# Minibinder substitutions against bacterial diaminopimelate epimerase

Target: MDTLRLPLSGNPTATGMGNPHCTFFVENADHVDLERIAPKFENHNLFPERTNVQFAHIAAKNHLRMRVWERGVGVTLASGSSSCAAAVAAARLELTDRKVKIDLDGGTIYVDWRKDGVWMSGDTMHVYTGNLVPQFLKSLG

Starting binder: GPRATAEKARKGVVRLTYEVDGVVQATADFDVNENAVKKSEEGYAYVYDAATARFDIYYSEAFRRRPR

The two are predicted to dock like this:
């Protein structure tokens, strides 16, 4: 897991989580126009495979508010790897401890950067219930 | 809005596709005669009860295995 400050405007931190991440720590992540700013960092020459881009601010002790621009997708509501990357970056910069709460547009992720790896959890949401009807089940035979 | 569709994947096996506003979120295949829990790379988990033919879909960022 590599972490590196980059010589780019805004002094972002690059972090690998198996995929590349570029994290900015800003005064207020909610004021960042992701659509205008993030594409040039996603596609920056320093990232030959492109990168995920996130902007975070410290909302409270060990508590980040973050916005995410995913590689090849754009603005998303949540990302586990982006949360892990931001938590590692924040801890290495001594902005937080290794256990961090991260509020995203789509929910909350908790990251615990332990000796044996980066562990995360989030709320589980029940999103759908259904039944396969007897007519359909019969058709599978 | 949210929608799940089912199709035959093969004999005795259903493929469930979960969509939101026409955009596919995840799919899972399972044997309809067996209880199952199937996780997708996108962060969804399908829980299937063969006795009732009920399925439930859950989302958690913690279930995601492959970042984009």
């Amino acid at each position: 897991m590599d972490t590196l400050r980059l010589p780019l405007s805004g002094n972002p931190t690059a972090t690998g989580m198996g995929n590349p991440h570029c994290t900015f720590f800003v005064e207020n992540a909610d004021h960042v126009d992701l659509e205008r700013i993030a594409p040039k960092f996603e596609n920056h020459n320093l990232f030959p495979e492109r990168t995920n881009v996130q902007f975070a601010h410290i909302a409270a002790k060990n508590h980040l508010r973050m916005r995410v621009w995913e590689r090849g997708v754009g603005v998303t509501l949540a990302s586990g790897s982006s949360s892990c990357a931001a938590a590692v970056a924040a801890a290495r910069l001594e902005l937080t401890d290794r256990k961090v709460k991260i509020d995203l547009d789509g929910g909350t992720i908790y990251v615990d950067w332990r000796k044996d790896g980066v562990w995360m959890s989030g709320d589980t949401m029940h999103v759908y219930t259904g039944n396969l009807v007897p007519q359909f089940l019969k058709s599978l035979g | 809005g949210p929608r799940a569709t089912a199709e035959k994947a093969r004999k005795g096996v259903v493929r469930l596709t979960y969509e939101v506003d026409g955009v596919v979120q995840a799919t899972a295949d399972f044997d309809v005669n067996e209880n199952a829990v199937k996780k997708s790379e996108e962060g969804y988990a399908y829980v299937y009860d063969a006795a009732t033919a009920r399925f439930d879909i859950y989302y958690s960022e913690a279930f995601r295995r492959r970042p984009r």

All structures and binding outcomes here were computed by structure prediction, and none was measured.

## The target's C-terminal strand and helix

The first mutant was K8R/R10A/R54Q. Binder Lys8 packed on target Leu140, Arg10 grazed it, and Arg54 lay against target Thr129. Predicted binding was essentially unchanged, so the starting design remained the running best. Arg8 added a hydrogen bond to the Leu140 backbone, and Gln54 rested on target Asn131 instead.

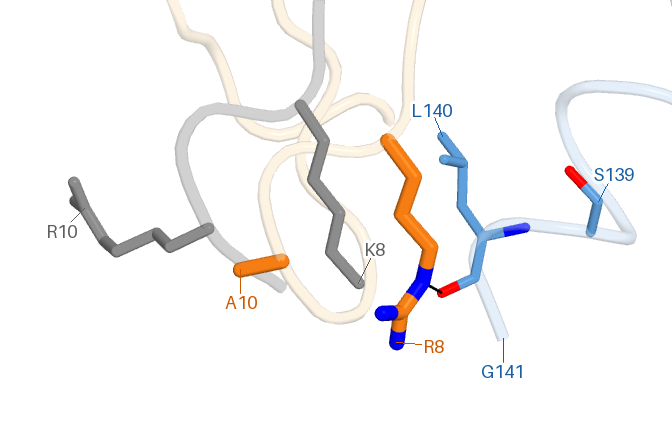
K8R/R10A beside target Ser139, Leu140 and Gly141, with old side chains gray, new ones orange and target residues blue. The close-ups each come from a single predicted structure, whose polar contacts are dashed; the description keeps to bonds found in a majority of the models.

G12L/A53L/R64I replaced binder Gly12 and Ala53, backbone partners of target Leu140 and Leu132 respectively, and Arg64, which formed a salt bridge with target Glu70. This was predicted to impair binding severely, and no reliable pose emerged. Crowding by the leucines or loss of the charge pair could have been responsible.

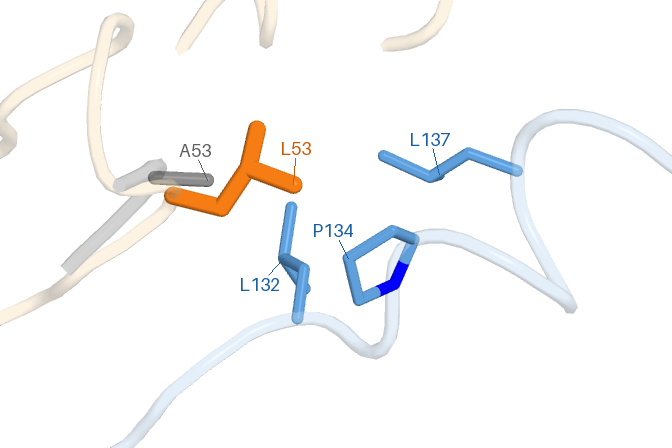
A53L with target Leu132, Pro134 and Leu137.

In Y18W/F55L, the original binder rings covered target Val127 and Tyr128 (Tyr18) and Tyr128 and Gly130 through Leu132 (Phe55). The mutant was expected to be a weaker binder and could not be placed confidently. Either ring may have fitted this strand better than its replacement.

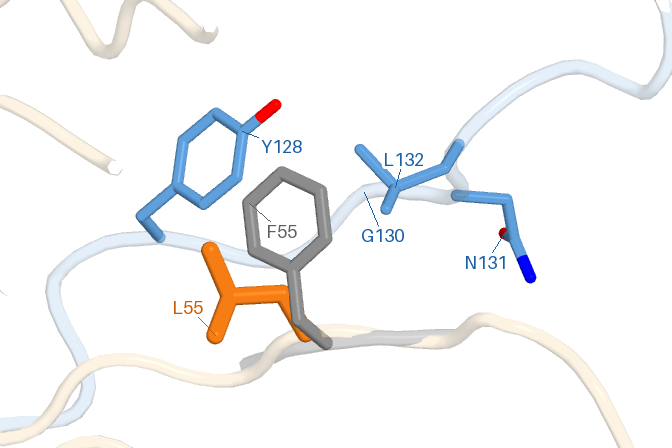
F55L against target Tyr128, Gly130, Asn131 and Leu132.

K8D/R54K changed the binder side chains resting on target Leu140 and Thr129. It was predicted to bind worse, with no dependable pose. Aspartate's short, charged side chain plausibly covered leucine less well than lysine or arginine, though R54K may have contributed.

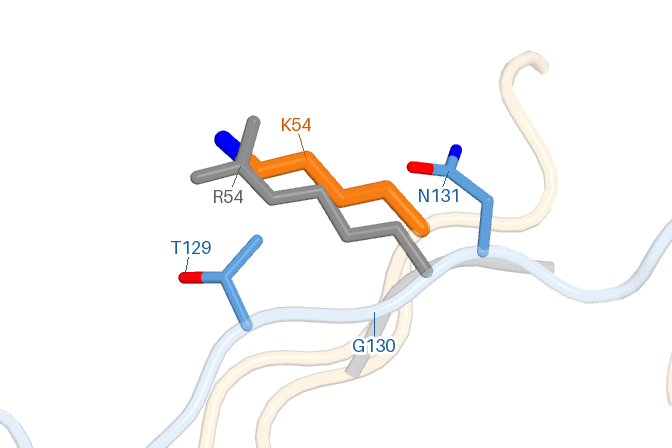
R54K near target Thr129, Gly130 and Asn131.

G12S/Y58H/P67A altered binder Gly12, bonded to target Leu140; Tyr58, packed on target Thr124 through His126; and Pro67, which skimmed target Asn19 and Ser81. The binding prediction hardly moved, and the running best stood. Ser12 lost the backbone bond and His58 kept only His126, so the lost contacts seemed dispensable in this pose.

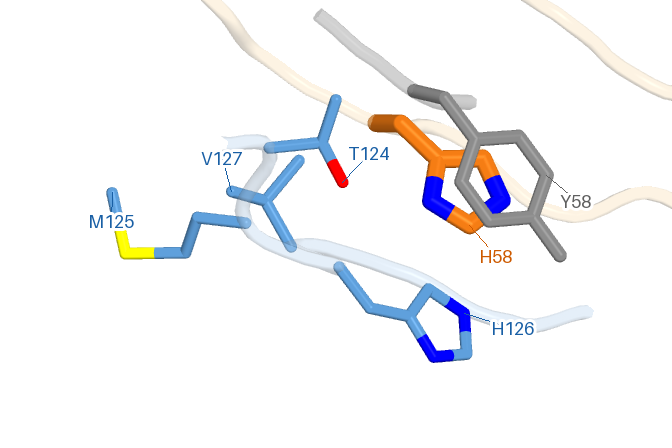
Y58H beside target Thr124, Met125, His126 and Val127.

## The paired strands and the adjoining loop

D56N/A62L replaced binder Asp56, hydrogen-bonded to target His126 and Thr129, and Ala62, which touched target Ser121. The pair was predicted to improve binding greatly and became the running best. Asn56 kept both bonds and added packing on target Trp119, while Leu62 reached target Ala78, Gly106 and Gly107. The pose shifted, and binder Val37 gained backbone pairing with target Met17. Better burial by a neutral amide and a larger hydrophobe was a plausible cause, but their shares were not separated.

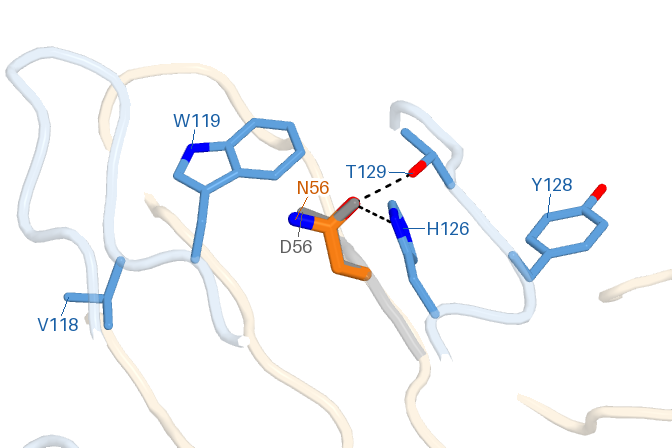
D56N with target Val118, Trp119, His126, Tyr128 and Thr129, the old binder overlaid on the new pose.

Next came E7I/K8Q/F63Y. Binder Glu7 brushed target Phe136, Lys8 packed on target Leu140, and Phe63 now occupied a pocket of target Ala78, Ser79, Gly80, Ile109 and Thr124. A much weaker binder was expected. Ile7 and Gln8 kept similar contacts, but Tyr63 merely grazed Thr124, and the shifted pose lost the Val37 pairing. The pocket may not have accommodated a hydroxyl.

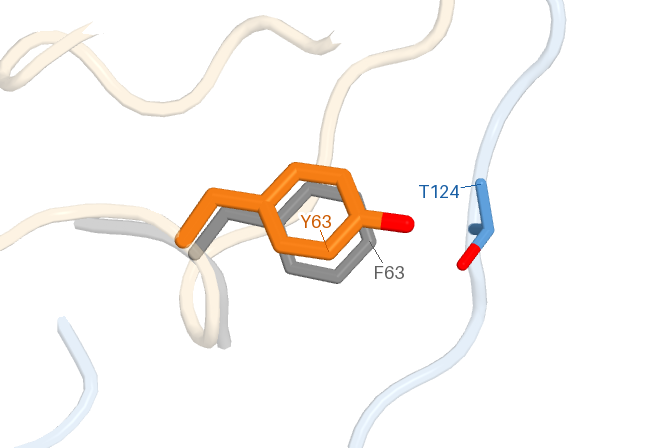
F63Y near target Thr124, the old binder overlaid on the new pose.

F55L/Y59N/F63H changed binder Phe55 on the target strand, Tyr59, whose backbone bonded to target Thr124 and Met125, and Phe63 in its pocket. Predicted binding was far worse, and no pose was trustworthy. Removing so much hydrophobic ring surface probably mattered, although no single substitution could be blamed.

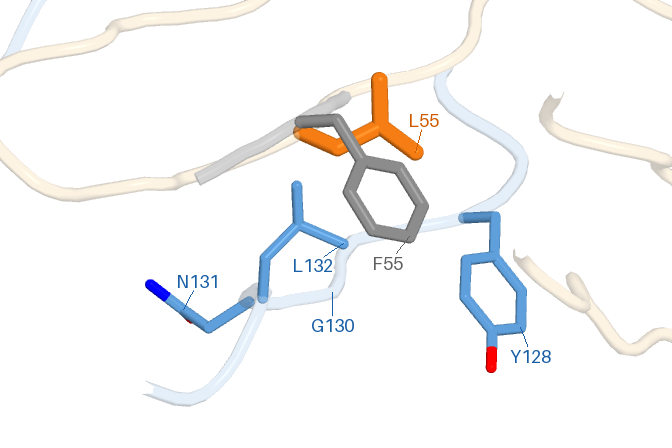
F55L with target Tyr128 and Gly130 through Leu132, the mutant overlaid on the earlier pose.

V37E/R54M/L62M involved binder Val37, on target Met17, Ser81 and Cys84, and Leu62, on target Ala78, Gly106 and Gly107. Arg54 by now formed a salt bridge with target Asp116 and packed on target Trp119, Thr129 and Asn131. The substitutions were predicted to impair binding sharply. Met62 gained contacts, but Glu37 gave up Met17 while bonding to Ser81, and Met54 lost Asp116. Those losses likely outweighed the gains.

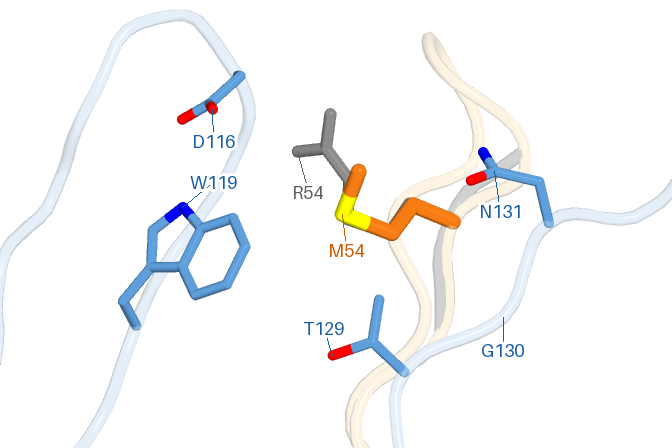
R54M among target Asp116, Trp119, Thr129, Gly130 and Asn131.

R54Q/F63M removed the binder's arginine at target Asp116 and the ring in the target's Ala78 pocket. This mutant was predicted to bind much worse. Gln54 retained the packing without the salt bridge, and Met63 only skimmed target Gly80 and Thr124. R54Q had appeared harmless before that bridge existed, suggesting that a residue's value depended on the pose.

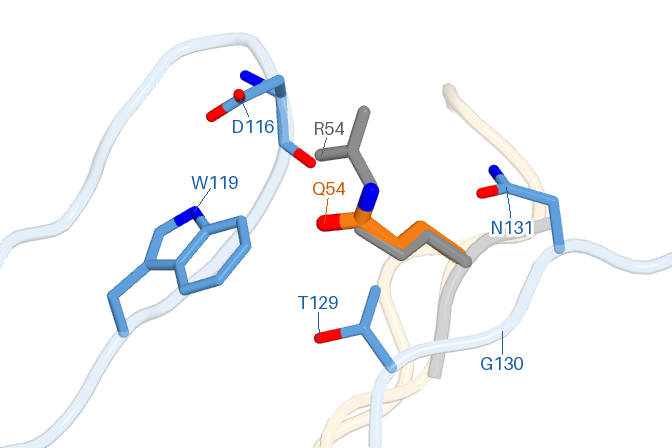
R54Q among target Asp116, Trp119, Thr129, Gly130 and Asn131.

Y18F/R54T took the hydroxyl from binder Tyr18, on target Val127 and Tyr128, and shortened the Asp116 partner, binder Arg54. It was expected to be a far weaker binder. Phe18 kept its packing and added target Leu77, but Thr54 only bonded to target Asn131, and binder Val37 lost its contacts as the pose moved. Threonine presumably lacked both the reach and the charge for Asp116.

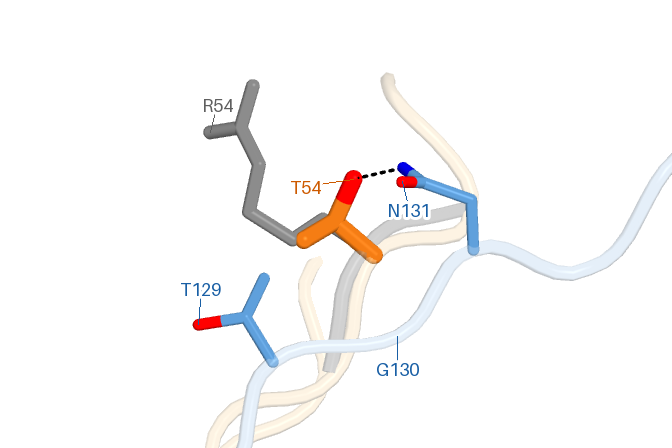
R54T beside target Thr129, Gly130 and Asn131, the old binder overlaid on the new pose.

## Around target Gly117, Met120 and His126

In D49V/Y58S, binder Asp49 had touched target Gly117, while Tyr58 had packed on target Met120, Met125 and His126 and bonded to the Met120 backbone. Binding was predicted to be greatly impaired, and placement was uncertain. Serine was probably too small to span the tyrosine's site, though Val49 could also have hurt.

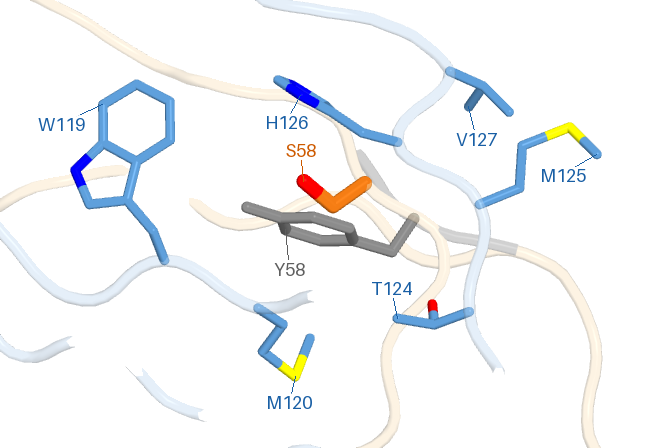
Y58S with target Trp119, Met120 and Thr124 through Val127, the mutant overlaid on the earlier pose.

A4N/N35D/D49A altered binder residues resting on target Tyr128, Met1 and Gly117, respectively. The mutant was predicted to bind far worse and had no credible pose. These modest contacts did not explain so large a drop.

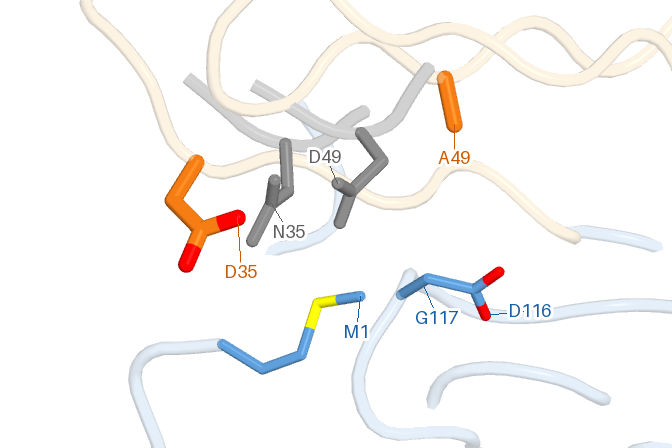
N35D/D49A near target Met1, Asp116 and Gly117, the mutant overlaid on the earlier pose.

N56Q/R66G lengthened binder Asn56, which packed on target Trp119 and bonded to target His126 and Thr129, and removed the side chain of Arg66, which had no persistent contact. The expected result was much weaker binding. Gln56 only packed on Thr129, the pose shifted, and binder Val37 came away. An extra methylene may have pushed the amide out of bonding position.

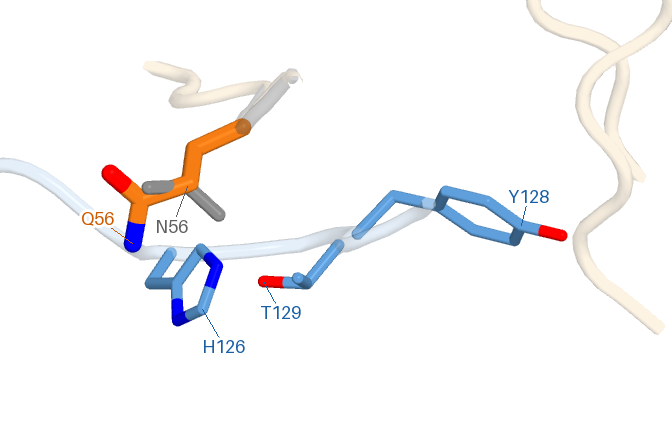
N56Q with target His126, Tyr128 and Thr129, the old binder overlaid on the new pose.

A4N/G12Q/Y58N put amides in place of binder Ala4 on target Tyr128, Gly12 at target Leu140, and Tyr58 across target Met120 and His126. A severe loss of binding was predicted, without a reliable pose. Like serine, asparagine may have been a poor stand-in for the ring, but A4N had also appeared in an impaired mutant.

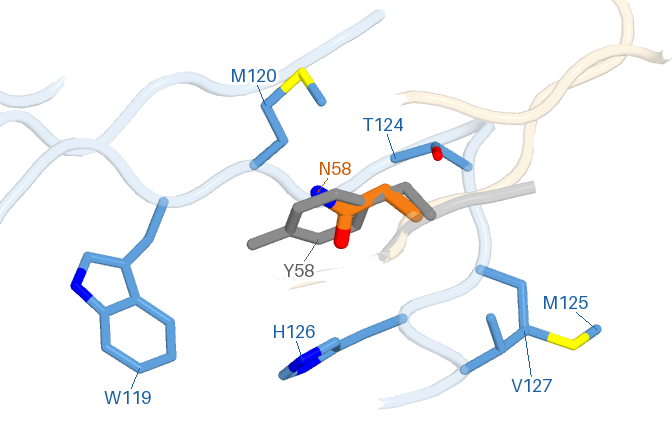
Y58N with target Trp119, Met120 and Thr124 through Val127, the mutant overlaid on the earlier pose.

## The Gly80 region and the neighbouring strand

E7R/K39E/A45L changed binder Glu7, at the edge of target Phe136; Lys39, salt-bridged to target Glu70; and Ala45, just short of packing on target Met120. It was expected to be a much stronger binder and became the running best. Leu45 packed on target Gly80 and Met120, Glu39 bonded to the side chain and backbone of target Ser81, and Arg7 remained peripheral. Binder Phe63 also gained Met120, and Arg65 gained target Thr76. Together these gains apparently outweighed placing Glu39 near the like-charged Glu70.

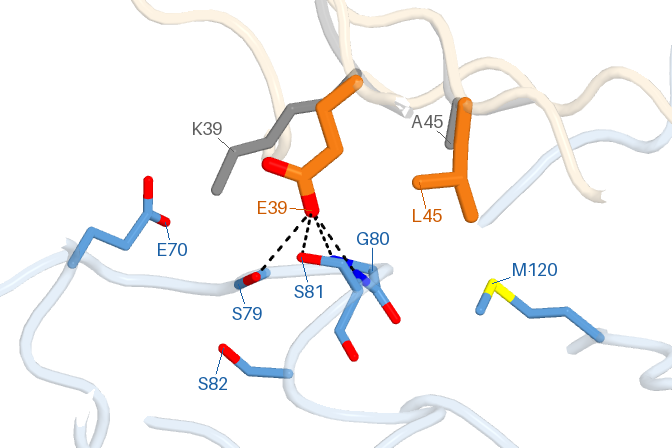
K39E/A45L with target Glu70, Ser79 through Ser82 and Met120.

A36M/R54L/N56D replaced binder Ala36, which brushed target Met17, along with Arg54 and Asn56, both on target Trp119. It was predicted to bind far worse. Met36 reached target Gly18 and Asp56 bonded to target His126 and Thr129, but Leu54 kept only target Asn131. Losing both Trp119 packing and the Asp116 bridge was the likely cost.

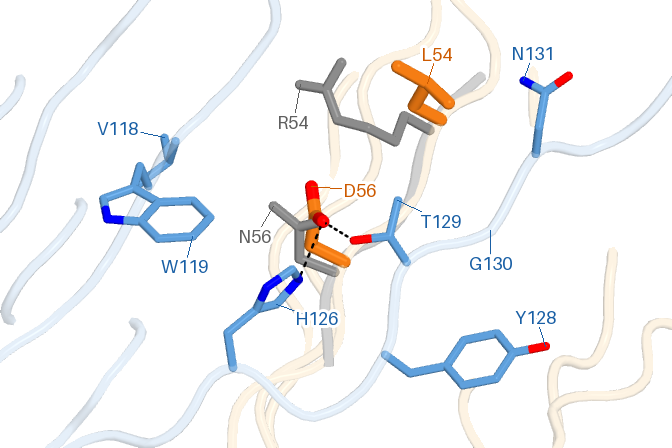
N56D/R54L with target Val118, Trp119, His126 and Tyr128 through Asn131.

I57V/F63L trimmed binder Ile57, paired with target Val127 and Tyr128, and the pocket residue Phe63. This was predicted to impair binding. Val57 preserved its contacts, whereas Leu63 retained only target Ala78 and Ser79, pointing to an underfilled pocket.

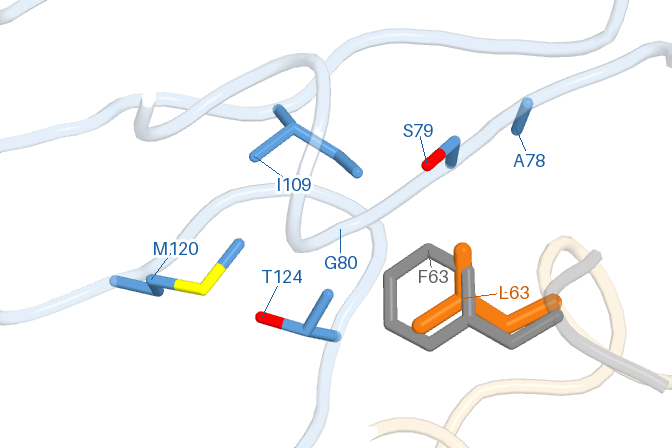
F63L among target Ala78, Ser79, Gly80, Ile109, Met120 and Thr124.

Y46V/R54T/N56D combined a change at binder Tyr46, which had no lasting target contact, with changes to the pair on target Trp119. A far weaker binder was expected. Thr54 bonded to target Asn131 and Asp56 to target His126 and Thr129, yet neither touched Trp119, and the Asp116 bridge and binder Val37's contacts vanished. Hydrogen bonds alone seemed unable to compensate.

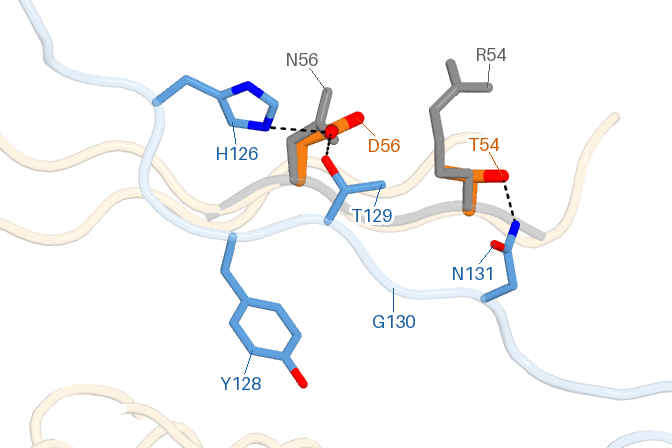
R54T/N56D with target His126 and Tyr128 through Asn131, the old binder overlaid on the new pose.

## What the target wanted

The overall best carried D56N/A62L and E7R/K39E/A45L. It was predicted to bind far better than the start, with a confidently modelled interface.

Final binder: GPRATARKARKGVVRLTYEVDGVVQATADFDVNENAVKESEEGYLYVYDAATARFNIYYSELFRRRPR

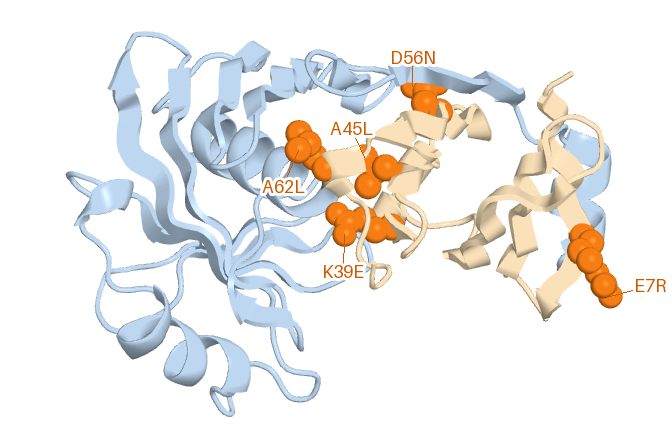
The final complex, with the target pale blue, the binder pale orange and substituted side chains as orange spheres.

The predictions favored a binder strand, Ala53 through Tyr59, paired by its backbone with target Met125 through Leu132. Along it, they favored aromatic rings at 55 and 58, a branched hydrophobe at 57, a long cation at 54 for target Asp116, and a short neutral amide at 56 against target Trp119.

Beside that strand, they favored binder Phe63 filling the pocket near target Gly80, leucines at 45 and 62, Val37 against target Met17, and a hydrogen-bond acceptor at 39 for target Ser81.

Predicted binding suffered in mutants that removed Arg54 once its salt bridge had formed, replaced Phe55 or Phe63, put small polar residues at 58, changed Asn56 or Asp49, or added bulk at 12. Because substitutions always came in groups, these preferences remained inferences about individual positions.